Refining a minibinder against a Bacillota Rieske protein

Target, a Rieske (2Fe-2S) protein from Bacillota, possibly a single domain of it: MNSDGGAVKLSVYFDSGDKLKVIVVNTGGNQFRAFADECTHGGNELNYDHERRRLRCSSLGRSEFDLEGNVLKGPAKESLRTYPVDKEAGFLVVTLS

Starting minibinder, 86 residues: QPRRAPRFITFSDGNEAEVIVEERDPDGTLYVVHERIGSRRYRFHAALRDRDGNLRRLSPAEARRRADENGLRDIAAALEALFAFQ

Predicted starting complex, target first:
């Protein structure tokens, strides 16, 4: 029922004390995408709308992004930052640059 | 989505993992985590802390079977999203 897609959020703390918020999306077909979980307009977290296959800004609910991180609807004007997702021995591995 | 302060668990080999979701069952606590495996590399998997406090890594398939047996819906949902067992 929910095996076709979904999203998981995570927070990464670096030794510097910096924090990175990430949303990992299962786009279907055993394919995954990882994005910075920060809307490029105001920095608010995103929600994944699986039915419409979009990421939406959580605060104002207005900016929308496709599953490549491209802006579909403003006020955001810049694409979401993306991160590589690989499979290693059956595990998902995300590399945060 | 509002977040609680991050929670970490540490395996016996010293590696740390942040807890994505956890649920208790009769035999202990089951986790889905991302484990730091390099300076900027993170691996998603499951872990079990048994009733004696011993923490070990689980394969996603083993963790899913356990979650299903014990009705751990949050764990099952996280595993389905991350691993697409279909």
């Amino acid at each position: 029922m929910n095996s076709d897609g979904g999203a998981v959020k995570l927070s990464v703390y670096f030794d510097s004390g910096d924090k990175l918020k990430v949303i990992v999306v299962n786009t279907g077909g055993n394919q995954f995408r990882a994005f910075a979980d920060e809307c490029t307009h105001g920095g608010n977290e995103l929600n994944y709308d699986h039915e419409r296959r979009r990421l939406r800004c959580s605060s104002l609910g207005r900016s929308e992004f496709d599953l490549e991180g491209n802006v579909l609807k403003g006020p955001a004007k810049e694409s979401l930052r993306t991160y590589p997702v690989d499979k290693e021995a059956g595990f998902l591995v995300v590399t945060l640059s | 989505q509002p977040r609680r302060a991050p929670r970490f668990i540490t395996f016996s080999d010293g590696n740390e993992a942040e807890v994505i979701v956890e649920e208790r069952d009769p035999d202990g606590t089951l986790y889905v985590v991302h484990e730091r495996i390099g300076s900027r590399r993170y691996r998603f998997h499951a872990a079990l802390r048994d009733r004696d406090g011993n923490l070990r890594r689980l394969s996603p398939a083993e963790a899913r079977r356990r979650a299903d047996e014990n009705g751990l819906r949050d764990i099952a949902a996280a595993l389905e999203a991350l691993f697409a067992f279909q």

The site lay on the target's strands and adjoining loops, around residues 6 to 14, 19 to 32 and 87 to 97. All structures, and all verdicts on whether a swap helped binding, came from computation rather than experiment. Each round was built on and compared with the baseline, the best design up to then. The starting binder could not be placed reliably on the target.

Round 1 tried Q1T/Y42M, and the resulting complex was likely no different in strength from the baseline. The swaps shortened the binder's first residue and replaced a ring in its fourth strand with a flexible chain. The binder's placement remained uncertain, and neither swap was kept.

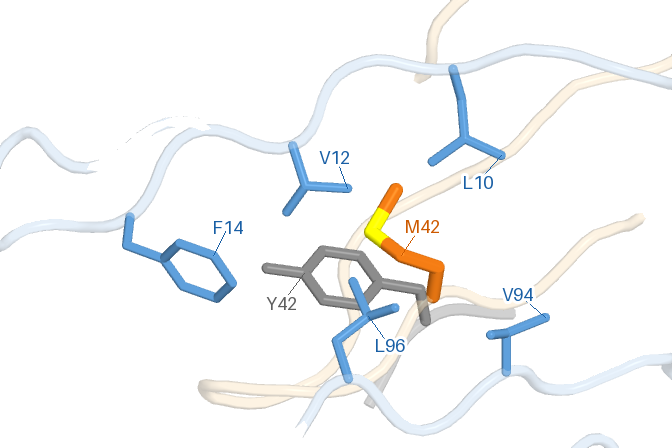
Y42M near target Leu10, Val12, Val94 and Leu96, with the old side chain gray, the new one orange and target residues blue. The close-ups each come from a single predicted structure, whose polar contacts are dashed; a bond that most other predictions lack is treated as absent in the text.

The predicted effect of S39D, in round 2, was stronger binding. The binder now had a defined position, with its fourth strand hydrogen-bonded alongside target residues 92 to 94. The new Asp39 sat in a loop and made no consistent contact with the target, so any benefit was presumably indirect, perhaps a steadier turn leading into that strand. S39D entered the baseline.

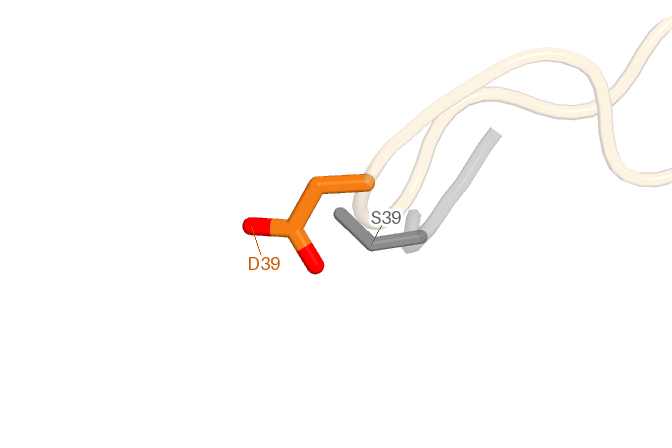
S39D, with no target residue near enough to be drawn.

For the R41E/F85Y variant of round 3, the predicted strength of binding shrank. Binder Arg41, in the fourth strand, had formed a salt bridge with target Glu88 and rested against Thr95, while Phe85, in the tail loop, had no regular partner. Afterwards the binder's position was uncertain again. Facing one glutamate with another was a plausible cause, though this round could not separate the swaps.

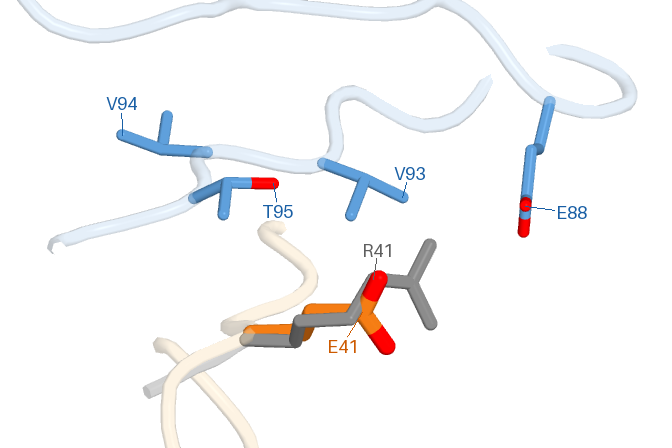
R41E beside target Glu88, Val93 and Thr95.

With F83D/A84K, in round 4, binding probably deteriorated. Both tail residues had made only glancing contacts, Phe83 with target Asn30, Phe32 and residues 90 to 92, and Ala84 with Asn30. The variant had no dependable placement. Two charges may have been poorly suited to this partly hydrophobic patch.

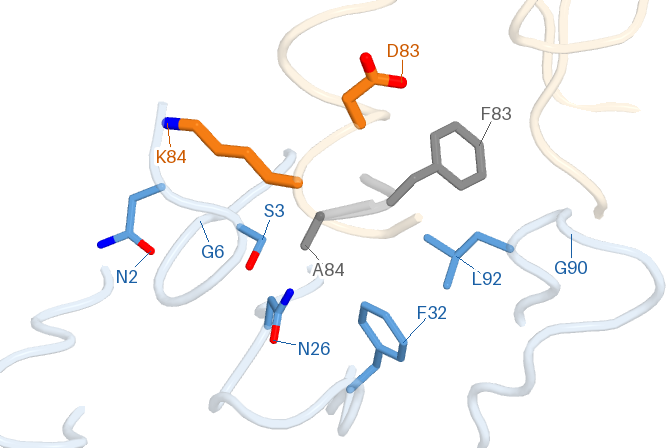
F83D/A84K near target Asn26, Phe32, Gly90 and Leu92.

Round 5 introduced L82P and gave a complex that was likely looser than the baseline. Leu82, in the binder's second helix, had leaned on target Val8, and with proline the binding arrangement became unclear. Proline lacks a backbone NH for helical hydrogen bonding and may have distorted the end of the helix.

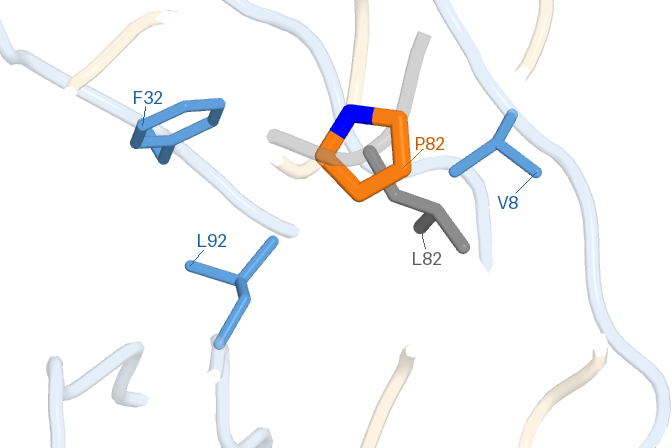
L82P near target Val8, Phe32 and Leu92.

The expected effect of Y42W/F44V, in round 6, was weaker binding. Binder Tyr42 had lain against target Val12 and Leu96, and Phe44 against Leu10, Leu92 and Val94. Their backbones had also hydrogen-bonded to target Val94 and Leu92, respectively. Enlarging one side chain while shrinking the other left the binder without a settled position, perhaps by spoiling the fit between the strands.

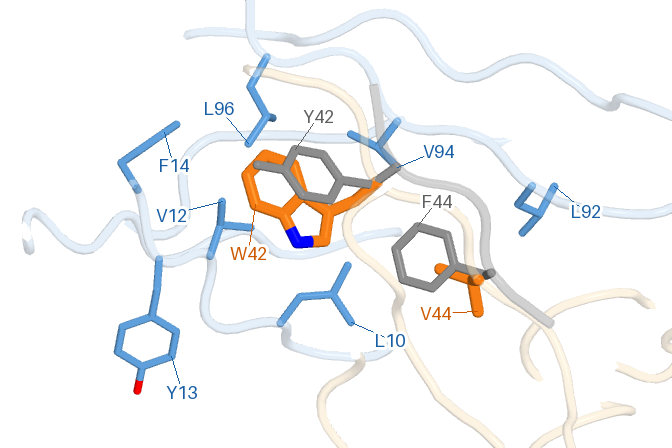
Y42W/F44V among target Leu10, Val12, Leu92, Val94 and Leu96.

For the L82I variant of round 7, the computed strength of binding fell. Leucine's contact with target Val8 gave way to a complex that could not be modelled with assurance. Isoleucine is just as hydrophobic but branches closer to the backbone, and that shape apparently did not suit this baseline.

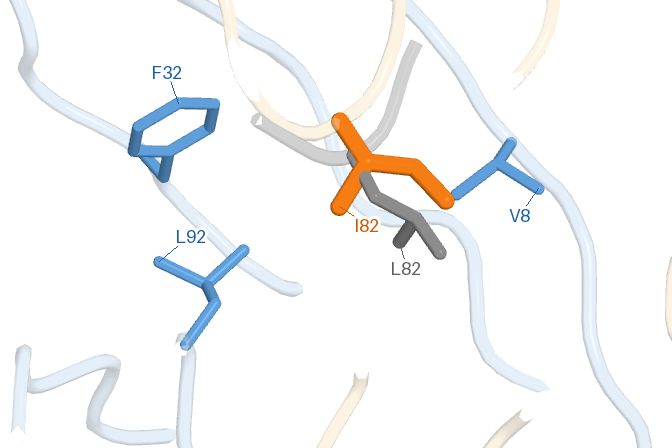
L82I near target Val8, Phe32 and Leu92.

With E80R, in round 8, binding probably persisted unchanged. Glu80, in the binder's second helix, had grazed target Asn2, and arginine brushed Met1, Asn2 and Ser3. Such light contact with the target's chain end may explain why reversing the charge mattered little. The baseline kept its glutamate.

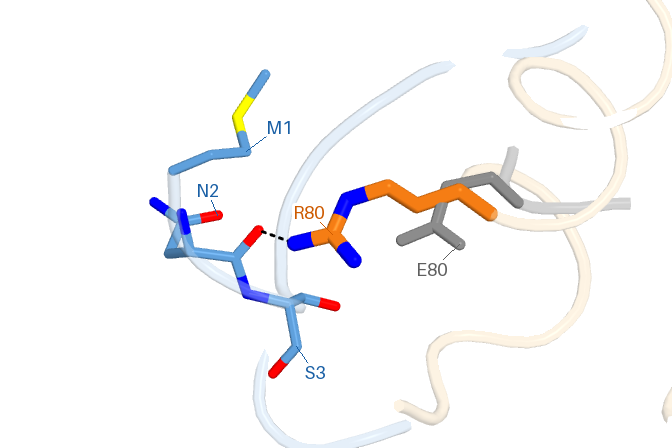
E80R beside target Met1, Asn2 and Ser3.

The complex bearing L82V/F85R, from round 9, was likely looser than the baseline. Binder Leu82 had touched target Val8 and Phe85 had been free of lasting contacts, whereas the variant could not be reliably positioned at all. Valine's shorter reach or the new charge in the tail could have been responsible.

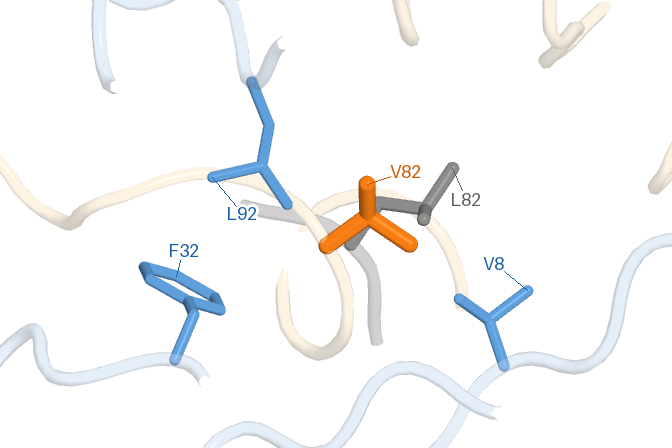
L82V near target Val8, Phe32 and Leu92.

Round 10 tested R41E alone, and its predicted effect was much weaker binding. The binder's arginine had paired with target Glu88 and touched Thr95, and with glutamate no clear binding position remained. The charge reversal was therefore sufficient to do harm without F85Y, most plausibly by turning an attraction into a repulsion.

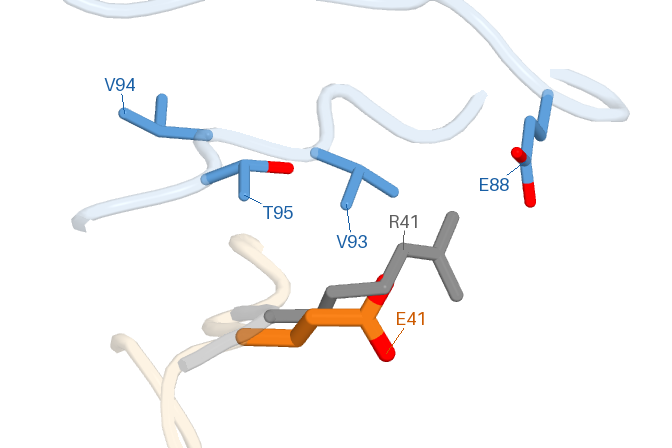
R41E facing target Glu88, with Val93, Val94 and Thr95 nearby.

For the Y42I variant of round 11, the predicted strength of binding grew. Isoleucine kept tyrosine's contacts with target Val12 and Leu96 and the backbone hydrogen bond to Val94, and it also reached Leu10. A compact, branched side chain favors strand geometry and probably suited this aliphatic patch.

Elsewhere, binder Arg36 gained a hydrogen bond to the backbone of target Tyr13, the backbone of Ala81 gained one to target Asn26, and Arg41 shifted from target Thr95 to Val93. Binder Pro6 and Ile37 lost touch with target Tyr13 and Val93, respectively. Y42I joined S39D in the baseline.

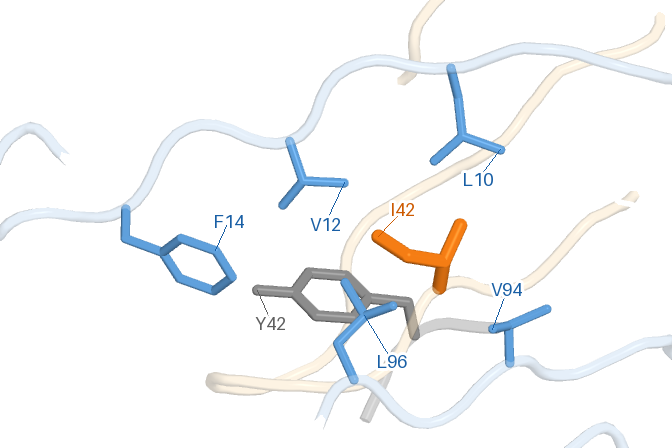
Y42I among target Leu10, Val12, Val94 and Leu96.

With H34N/L82I, in round 12, binding probably deteriorated sharply. Asparagine, in the binder's third strand, still met target Leu10 as histidine had. Leu82 had only skimmed target Val8, Phe32 and Leu92, while isoleucine sat against Val8. Binder Arg36 even gained a salt bridge to target Asp15, and Phe83 a contact with target Leu92. These contacts did not explain the drop.

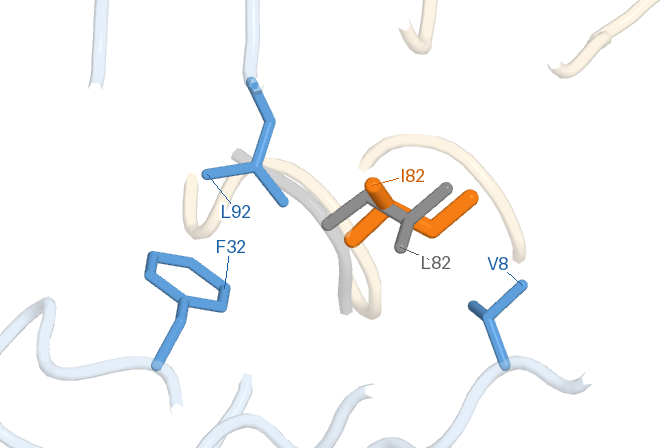
L82I, from the H34N/L82I pair, near target Val8, Phe32 and Leu92.

Round 13 tried F83Q, and the complex was likely about as tight as the baseline. Binder Phe83 had rested on target Phe91. Glutamine instead lay against target Asn30 and Phe32, with a backbone hydrogen bond to Lys87. One set of contacts seemed to compensate for the other, and the swap was not kept.

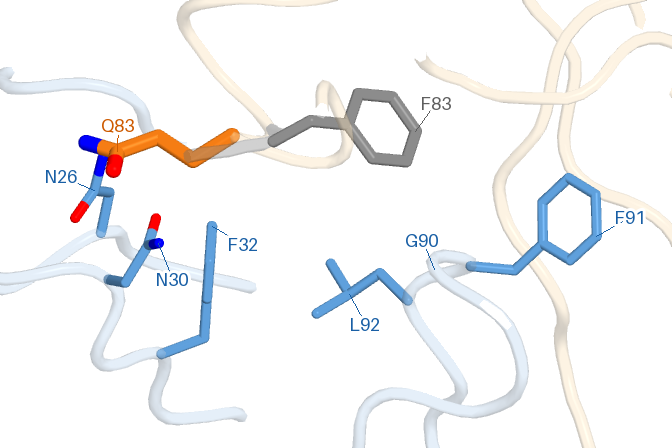
F83Q near target Asn30, Phe32 and Phe91.

The computed effect of L82I alone, in round 14, was neither stronger nor weaker binding. Leucine's faint contacts with target Val8, Phe32 and Leu92 were exchanged for one with Met1, while binder Pro60 and Phe83 picked up target Gly90 and Leu92, respectively. The swap was left out, but its neutrality here pointed to H34N, alone or in combination, as the problem in round 12.

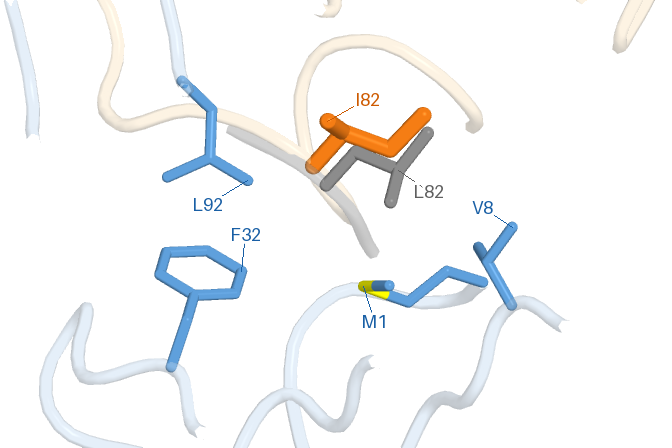
L82I near target Met1, Val8, Phe32 and Leu92.

For the F85Y variant of round 15, the computed strength of binding held. Neither ring engaged the target consistently, so the added hydroxyl had no evident partner. Binder Pro60 again reached target Gly90, and Phe83 reached target Leu92, but the baseline stood.

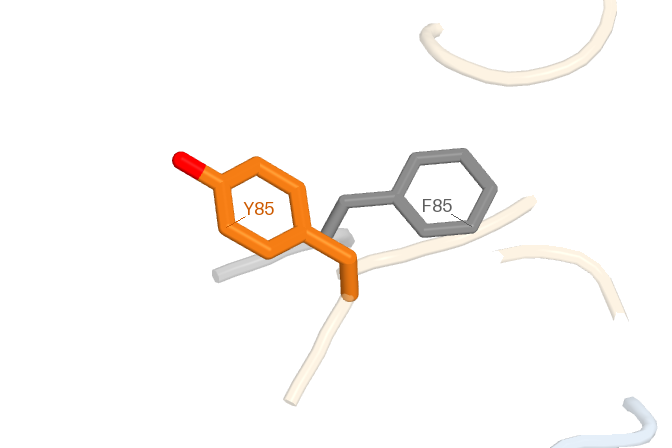
F85Y, with no target residue within drawing range.

With F83Y, in round 16, binding probably stayed as it was. Tyrosine preserved the binder's contact with target Phe91 and added Leu92. The two similar rings seemed to do much the same job, and the swap was not adopted.

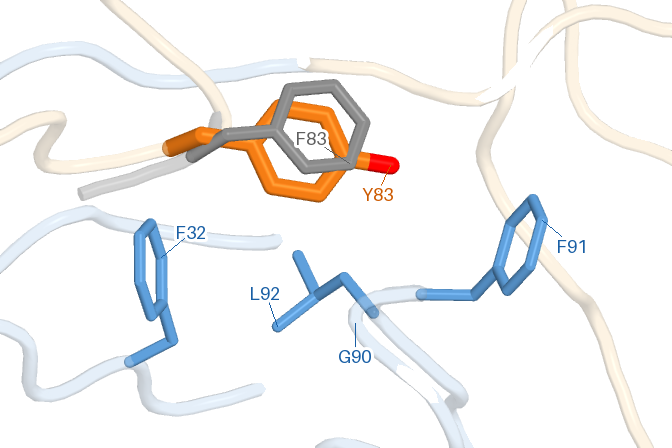
F83Y beside target Phe91 and Leu92.

The complex bearing H45M/F83L, from round 17, was likely tighter than the baseline. Both binder positions, one in the fourth strand and one in the tail, touched target Phe91 before and after. Methionine and leucine may have molded to that ring better, although neither could be credited alone.

Binder Ile37, Arg41 and Ile42 gained contacts with target Val93, Thr95 and Val94, respectively. Ile42 let go of target Leu10, Arg43 left target Phe91, and Ala81 lost its hydrogen bond to target Asn26. Both swaps were carried forward.

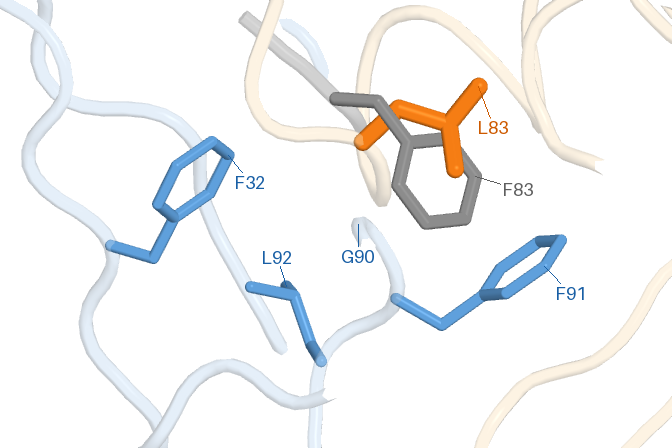
F83L beside target Phe91 and Leu92.

The predicted effect of F44L/L83Q, in round 18, was weaker binding. Binder Leu44 retained phenylalanine's contacts with target Leu10 and Leu92, including the backbone hydrogen bond, but missed Val24. Gln83 gave up target Phe91 and found no stable replacement.

The binder shifted, bringing Pro6 onto target Tyr13 and Phe85 onto target Phe32 and Leu92. Ile37 came away from target Val93, and Arg40 lost target Phe14 and a hydrogen bond to the Leu96 backbone. Losing hydrophobic contact at both swapped positions may have loosened the register.

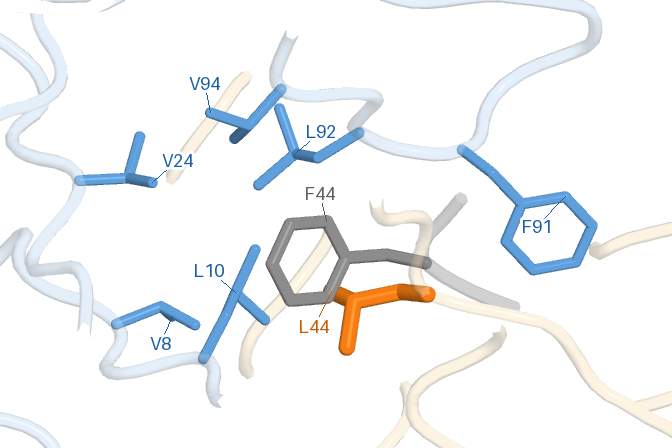
F44L among target Leu10, Val24, Leu92 and Val94.

For the F44L/L82I variant of round 19, the predicted strength of binding grew greatly. This time Leu44 kept all of phenylalanine's partners, target Leu10, Val24 and Leu92, along with the backbone hydrogen bond. Position 82 moved from target Val8 to Phe91 and Leu92. Binder Pro6 and Glu18 gained target Tyr13, and Ile20 gained target Leu10, while Arg41 lost target Val93 and its salt bridge to Glu88.

Both swaps were kept. Neither had been part of an improvement before, which suggested that they depended on each other or on their surroundings. The smaller residue at 44 may have made room for the helix end to settle differently.

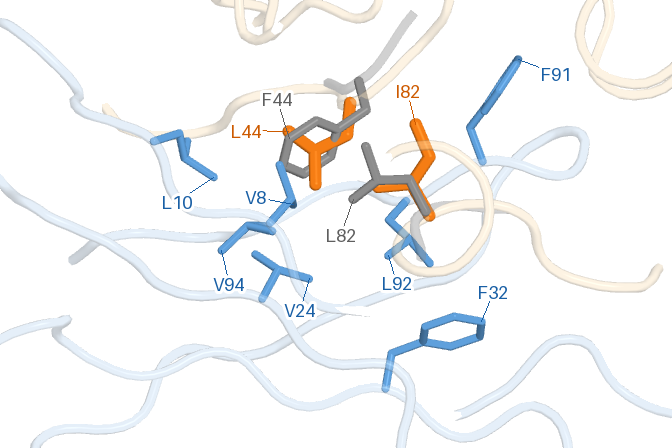
F44L/L82I among target Leu10, Val24, Phe91 and Leu92.

The best design overall carried S39D/Y42I/F44L/H45M/L82I/F83L. It had a confidently modelled interface and was predicted to bind far better than the start.

Final sequence: QPRRAPRFITFSDGNEAEVIVEERDPDGTLYVVHERIGDRRIRLMAALRDRDGNLRRLSPAEARRRADENGLRDIAAALEAILAFQ

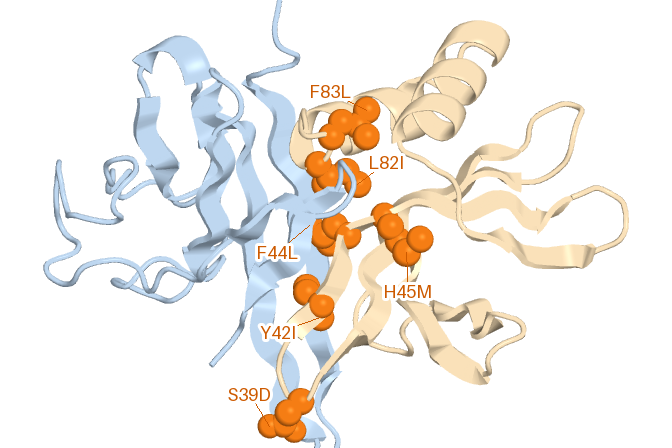
The whole final complex, with the target pale blue, the binder pale orange and side chains that differ from the start as orange spheres.

The predictions favored a binder that laid a strand along the target's, with backbone hydrogen bonds from binder positions 40, 42 and 44 to target Leu96, Val94 and Leu92. Aliphatic side chains suited that strand: isoleucine at 42 against target Val12, Val94 and Leu96, and leucine at 44, when accompanied by Ile82, against target Leu10, Val24 and Leu92. Target Phe91 was a second anchor, surrounded by the binder's nonpolar Met45, Ala46, Pro60, Ile82 and Leu83.

Around this core, the models favored aspartate at binder position 39 and positive charge near target Glu88, whose salt bridge came from Arg43 in the final design. Binder His34 and Arg36 hydrogen-bonded to the backbone of target Ser11 and Tyr13. The predictions argued against glutamate at 41 and proline at 82 and, less directly, against asparagine at 34, the Trp42/Val44 pair and paired charges at 83 and 84. Arginine at 80 and tyrosine at 85 made little computed difference, while isoleucine at 82 could hurt, do nothing or be part of a large predicted gain, depending on the rest of the binder.